# Fitting a nanobody to a DUF2794 protein

The surface this binder covers is one side of a helix and a neighbouring stretch of strand, on a DUF2794 domain-containing protein from Alphaproteobacteria.

Target sequence: MVNLITLKGSRHTSHKLLFSKTELTKILNAYSNGVIKDHWRDYAIDQTGKISIFSIFKNSREKATFCITKRRESNKKLERFSLEYRLRTVEVSSNLDKILKRLENMPKLLKN

Starting binder, a 112-residue nanobody: EVQLVESGGGLVQAGGSLRLSCVASGIFPFKSMLAWYRQPPGNERDWVATIFGDDTYYADSVKGRFTVSRDNAKNTLYLQMNSLEPEDTATYYCWDGKGRIWGQGTLVTVSS

Folding the sequences together gives this model.
Amino acid sequence: MVNLITLKGSRHTSHKLLFSKTELTKILNAYSNGVIKDHWRDYAIDQTGKISIFSIFKNSREKATFCITKRRESNKKLERFSLEYRLRTVEVSSNLDKILKRLENMPKLLKN
Amino acid sequence: EVQLVESGGGLVQAGGSLRLSCVASGIFPFKSMLAWYRQPPGNERDWVATIFGDDTYYADSVKGRFTVSRDNAKNTLYLQMNSLEPEDTATYYCWDGKGRIWGQGTLVTVSS
Repeated sequence: MVNLITLKGSRHTSHKLLFSKTELTKILNAYSNGVIKDHWRDYAIDQTGKISIFSIFKNSREKATFCITKRRESNKKLERFSLEYRLRTVEVSSNLDKILKRLENMPKLLKN
Repeated sequence: EVQLVESGGGLVQAGGSLRLSCVASGIFPFKSMLAWYRQPPGNERDWVATIFGDDTYYADSVKGRFTVSRDNAKNTLYLQMNSLEPEDTATYYCWDGKGRIWGQGTLVTVSS
């Protein structure tokens, strides 16, 4: 009796993988700094599936320039973040701070 | 195109409070990122606070003193500023997370 209730509740509600409030605070700070410096102008966020994605756009009518993705490793309960530049992965880490430092240090090729 | 108009700035003594308003000409989309920025005299613009959905995020320098909120019925974003310090002197701007369209802002001057 106990195992069915616990399993259903845990599986159904915990299948989504969300950015935590602390993680979003850090991501939004980095995003806002880029807005101030005119590096990018728009965003999108998708937290409805097993992966959470914060997408950053230099122009809203183009594909995302950067994506910050949170995912759970397939054979472990470990969570990892990745930074993609134009759909190519440029950094992977369990430490979001490392991802955000990489984003800040990317070349200023997208200044305009 | 959404236009944003800030108001509520003025001269206030240190330790005082002010509430800023930002009225939009259009309806804020649900789950939109709405933010306050400020530009101290002679300095660059800094991020102050963001509201995204029901969650709020703050720069460390204002955390615990400032509160961002919104009233969707009035298409208005608010910034409640308490325990004001001279370092809070700046022109305050709101932004809807899209493109870089800054209004004239509203000046807050905090005197010693």

The target's helix presents K21, L24, T25, L28, N29, Y31, S32, V35 and I36, and its strand adds R41, D42 and Y43. Numbering is sequential along each chain rather than by antibody convention, and CDR1 to CDR3 are the binder's variable loops. All structures and binding effects here are computed, not measured.

Each mutant is built on and compared with the running best, initially the starting binder.

## Y57->W, G97->N, G99->D, R100->K

Do these four mutations improve the fit to the target?

Prediction: No, binding worsens.

They enlarge a CDR2 ring and rework CDR3. Neither this mutant nor the starting binder docks reliably, so contacts cannot explain the drop.

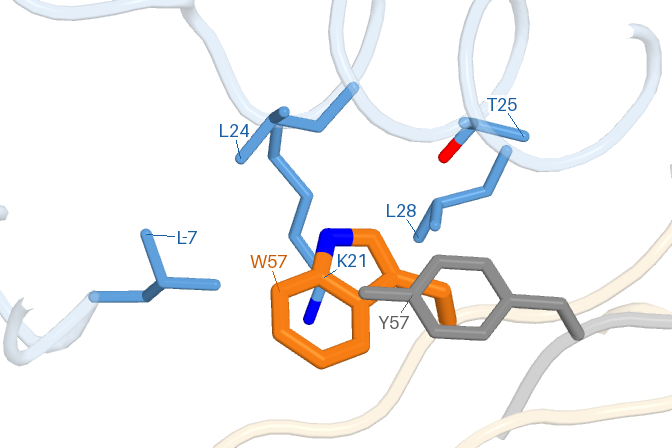
Y57->W with target L7, K21, L24, T25 and L28, showing the old side chain in gray, the new in orange and target residues in blue. Dashes in these pictures mark polar contacts in a single prediction; some don't hold up in repeat predictions, and the text doesn't count them.

## Y57->K, R100->T

Is this pair affinity-enhancing, affinity-reducing or neutral?

Prediction: Affinity-reducing.

CDR2 gains a positive charge and CDR3 loses one, with no dependable pose to interpret.

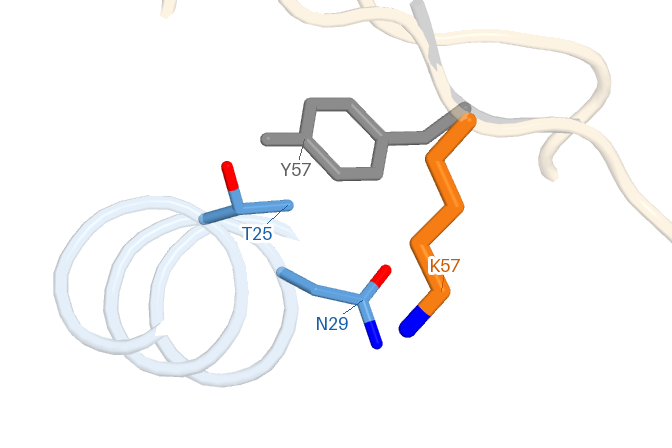
Y57->K with target T25 and N29, the old binder overlaid on the new pose.

## F52->V, Y57->G, K98->L, G99->R

True or false: this mutant binds less well than the running best?

Prediction: True, it binds less well.

CDR2 sheds two aromatic rings while a positive charge moves along CDR3. Where the binder sits remains uncertain.

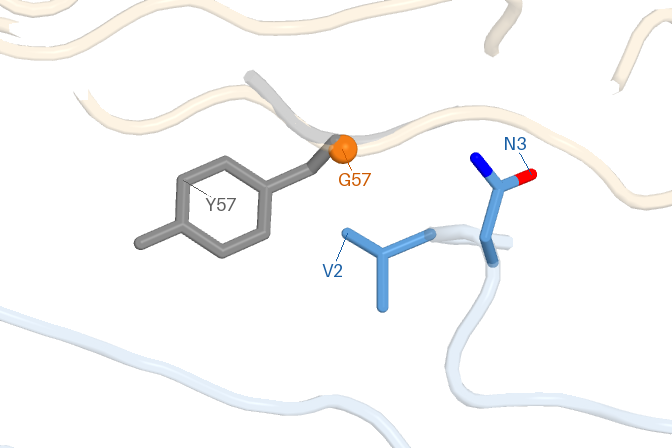
Y57->G with target V2 and N3, the old binder overlaid on the new pose.

## M33->Y, R100->D

Before this pair goes on an order sheet, does it hurt binding?

Prediction: Yes, binding suffers.

CDR1 gains a ring and a CDR3 charge reverses, without trustworthy contacts to separate their effects.

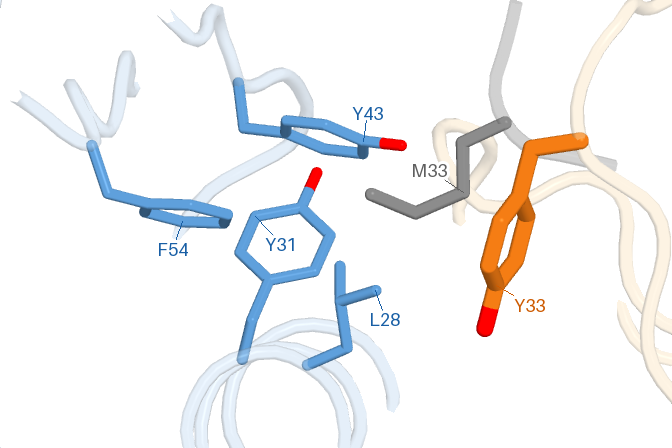
M33->Y with target L28, Y31, Y43 and F54.

## M33->Y

With M33->Y alone, would the nanobody be a worse binder or a better one?

Prediction: Worse.

Tyrosine is unfavorable here by itself. Its rigid ring may fit less easily than flexible methionine, but the pose is too uncertain to say.

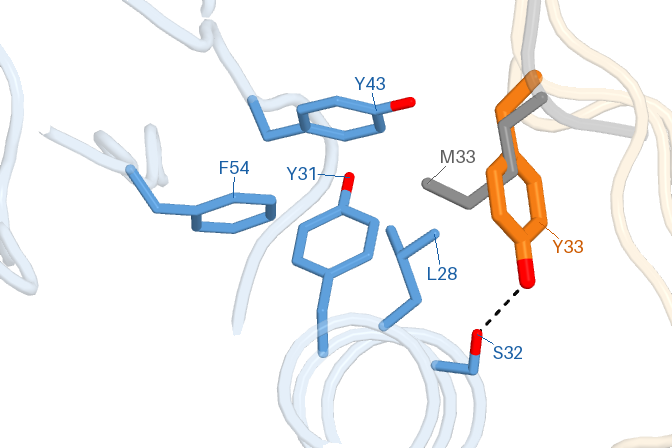
M33->Y with target L28, Y31, S32, Y43 and F54.

## S32->G

Does binding rise after the binder's S32->G?

Prediction: No, it stays about flat.

Removing this small CDR1 side chain leaves the docking unresolved. The starting binder remains the running best.

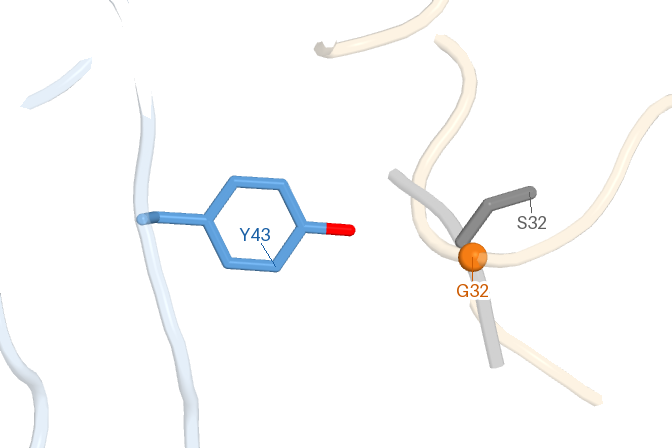
Binder S32->G with target Y43.

## S32->H, T50->I, Y57->W, K98->Y

Do these mutations improve complementarity at the interface?

Prediction: No, binding worsens.

All three loops gain bulk, but no convincing pose emerges to show why that fares poorly.

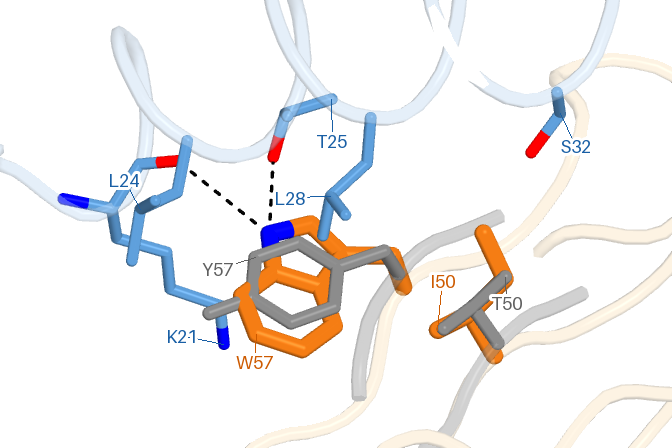
Y57->W and T50->I with target K21, L24, T25, L28 and S32.

## S32->G, M33->L, F52->L, G97->N

Does this combination enhance affinity, reduce it or leave it alone?

Prediction: It greatly enhances affinity, and all four mutations enter the running best.

A well-defined pose now appears. In CDR1, L33 rests against target Y31 and Y43, a natural pairing of leucine with aromatic rings. In CDR3, N97 hydrogen-bonds to target Y31 and D42 and lies against Y43; asparagine supplies an amide that glycine lacks. Binder G32 grazes target Y43, while L52 brushes Y43 and I45.

L33 and N97 are plausible contributors, but neither is tested alone. S32->G made little difference by itself.

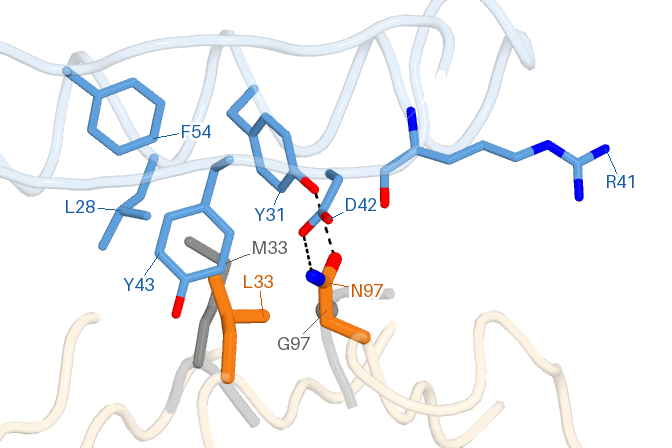
M33->L and G97->N with target L28, Y31, R41, D42, Y43 and F54.

## Y57->W, Y58->D

True or false: this CDR2 pair weakens binding?

Prediction: True, it binds far less well.

Binder Y57 had covered target K21, L24, T25 and L28, with Y58 just reaching T25. Now the defined pose is gone. Tryptophan may be too large for that patch, although the new aspartate could also be responsible.

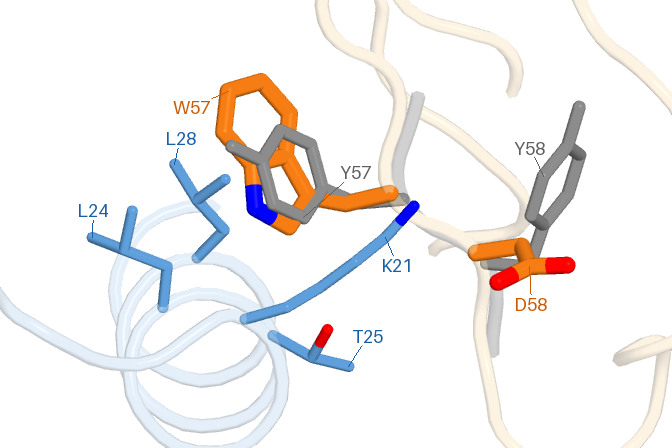
Y57->W and Y58->D with target K21, L24, T25 and L28.

## G32->H

Would ordering G32->H mean giving up some binding?

Prediction: Yes, binding suffers.

Histidine only skims target Y43, as glycine did, and binder R100 loses its salt bridge to target D42. The added CDR1 bulk may disturb the interface indirectly.

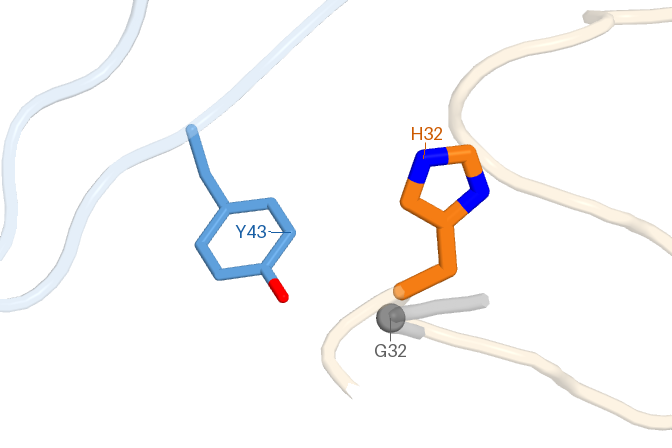
G32->H with target Y43.

## K31->R, L34->N, D54->G, K98->G

Hypothetically, would this mutant hold the target more tightly or more loosely?

Prediction: Neither, so the running best stands.

None of these positions holds a consistent target contact before or after, which may explain the tolerance. Binder L52 picks up target L28 without an evident net benefit.

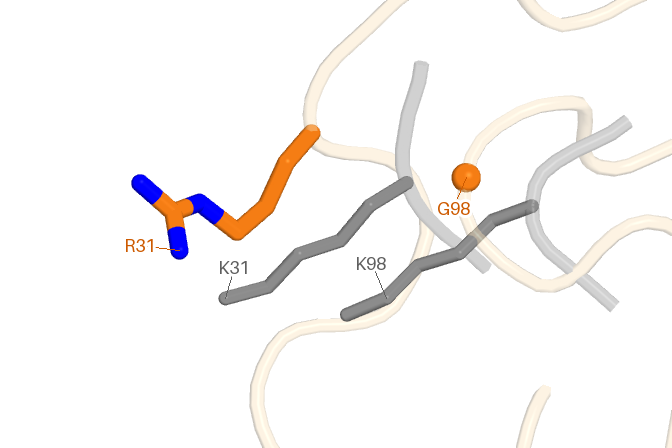
K31->R and K98->G, with no target residue near enough to draw.

## Y57->R

Does binding rise after Y57->R?

Prediction: No, it falls sharply.

This mutation alone removes the ring lying across target K21, L24, T25 and L28, and reliable docking disappears. Arginine probably covers the leucines poorly and may repel K21.

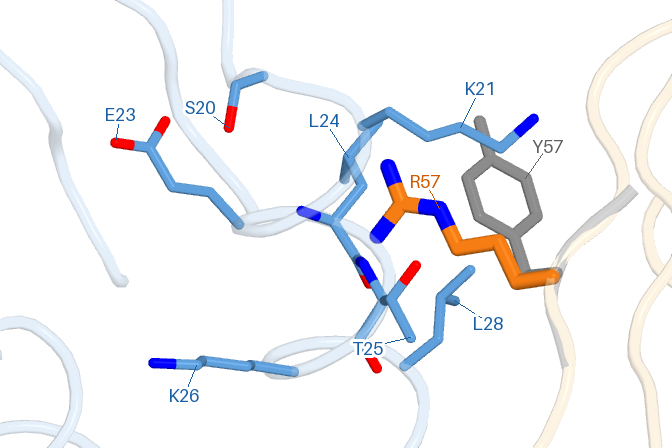
Y57->R overlaid on the earlier pose, with target residues including K21, L24, T25 and L28.

## T50->V, L52->M, Y57->L, N97->F

Does this set improve the fit between the proteins?

Prediction: No, binding worsens.

The pose shifts. Binder L57 keeps only target T25 from tyrosine's patch. M52 moves from the strand to target K21, L24 and T25, and V50 also meets T25. F97 contacts target L28, S32 and Y43, but its ring cannot replace asparagine's hydrogen bonds to Y31 and D42.

Binder Y37 leaves target S32 and I36 to hydrogen-bond with N29. The new contacts apparently fail to repay those lost, though no single mutation can be blamed.

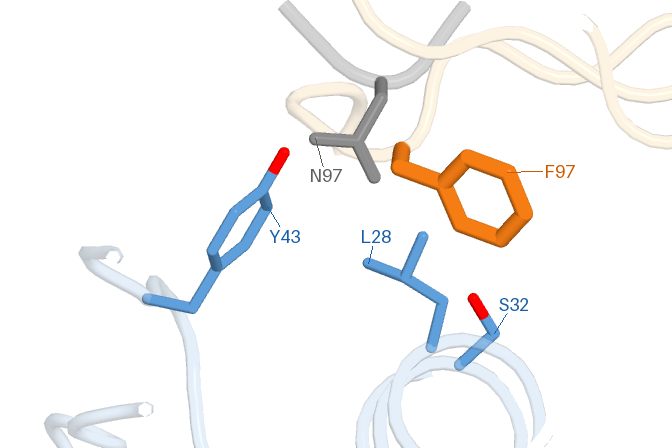
N97->F with target L28, S32 and Y43, the old binder overlaid on the new pose.

## G99->A

Is G99->A affinity-enhancing, affinity-reducing or neutral?

Prediction: Affinity-enhancing, and it joins the running best.

Neither residue consistently touches the target, so contacts do not explain the gain. Alanine restricts the backbone more than glycine and may steady CDR3.

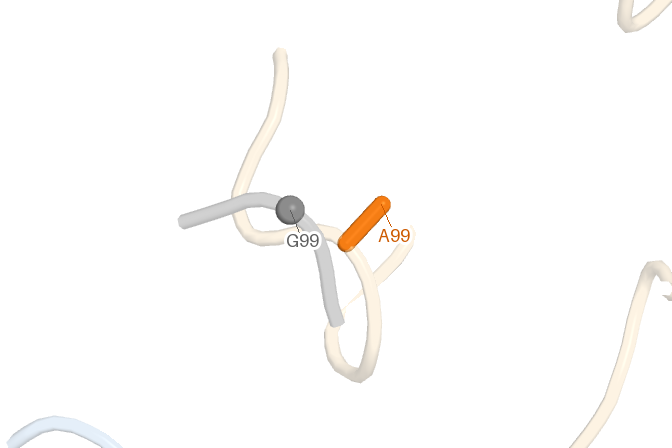
G99->A, with no target residue near enough to draw.

## W95->I

True or false: with W95->I, binding falls short of the running best?

Prediction: True, it binds less well.

Tryptophan reaches from CDR3 to target V35, a hydrophobic contact that isoleucine seems too short to maintain. Binder Y37 also loses its hydrogen bond to target S32.

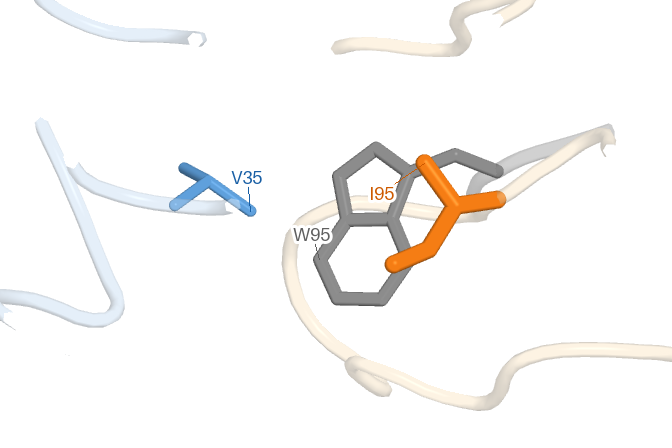
W95->I with target V35.

## F30->E, L52->I

Before ordering this pair, should we expect it to hurt binding?

Prediction: No, it helps, and both mutations carry forward.

Binder I52 keeps leucine's contact with target Y43 and adds L28, so its different branching may help span strand and helix. Position 30 has no lasting target contact either way, and glutamate may suit solvent better than phenylalanine. Either mutation could drive the gain.

Binder Y37 loses its hydrogen bond to target S32 here too, suggesting that bond is dispensable.

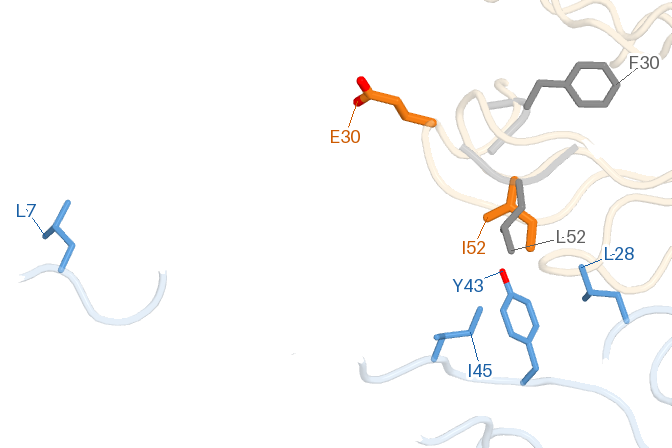
L52->I and F30->E with target L7, L28, Y43 and I45.

## K31->R, L33->H, T56->P, R100->M

Would this combination leave the nanobody worse at binding its target, or better?

Prediction: Worse.

The more polar H33 loses leucine's contacts with target Y31 and Y43, R31 loses a glancing touch on Y43, and binder N97 no longer nestles against Y31. P56 preserves the backbone hydrogen bond to target K21, while M100 stays against target R41 without arginine's like charge.

Lost packing around the target's tyrosines is a likely cause, outweighing contacts gained by binder Y37, W47 and W102, but the mutations are not separated.

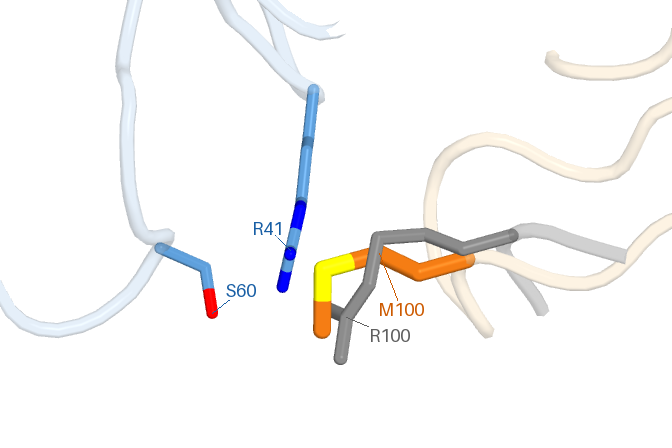
R100->M with target R41 and S60.

## G32->N, Y57->D

Does binding rise with this pair?

Prediction: No, it falls steeply.

The binder no longer has a settled pose. G32 had only grazed target Y43, whereas Y57 covered K21, L24, T25 and L28. Short, charged aspartate looks a poor substitute for that ring, though N32 may contribute.

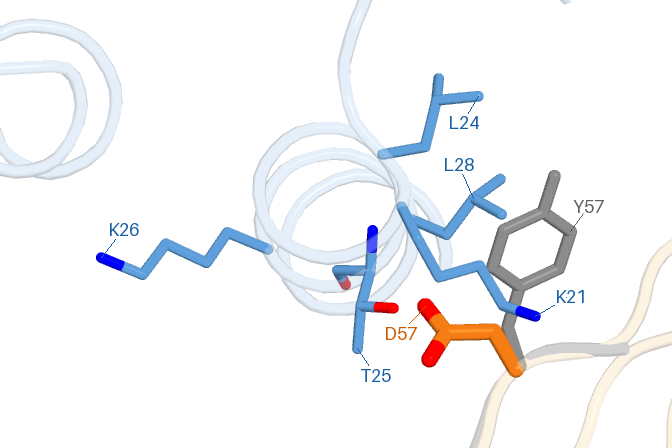
Y57->D overlaid on the earlier pose, with target K21, L24, T25, K26 and L28.

## What this target wants

The best design overall carries F30->E, S32->G, M33->L, F52->I, G97->N and G99->A. It has a confidently modelled interface and is predicted to bind far better than the start.

Final sequence: EVQLVESGGGLVQAGGSLRLSCVASGIFPEKGLLAWYRQPPGNERDWVATIIGDDTYYADSVKGRFTVSRDNAKNTLYLQMNSLEPEDTATYYCWDNKARIWGQGTLVTVSS

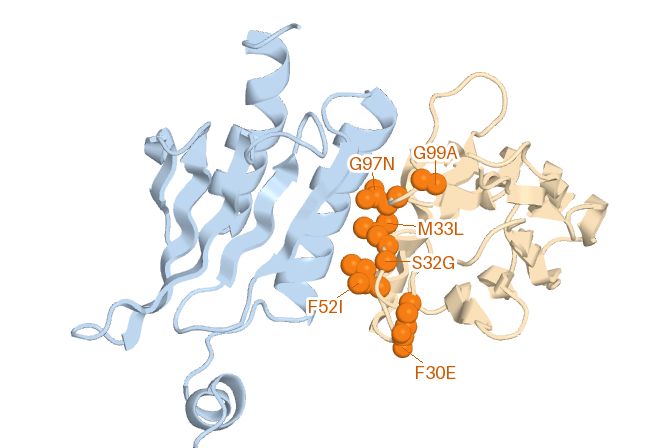
The final complex, with the target pale blue, the binder pale orange and side chains that differ from the start as orange spheres.

Along the helix, the predictions favor two aromatic anchors: binder Y57 across target K21, L24, T25 and L28, and binder W95 against V35. The backbone of binder T56 hydrogen-bonds to target K21, while framework residues Y37, R45 and W47 together cover target N29, S32 and I36.

Between helix and strand, they favor branched hydrophobic side chains, with binder L33 on target Y31 and Y43 and binder I52 on L28 and Y43. Polar N97 adds hydrogen bonds to target Y31 and D42. Support for these three comes from combined mutations. Small residues suit binder positions 32 and 99, with alanine preferred over glycine at 99.

The predictions argue against a charge at binder position 57, tyrosine at 33, histidine at 32 and shrinking W95 to isoleucine.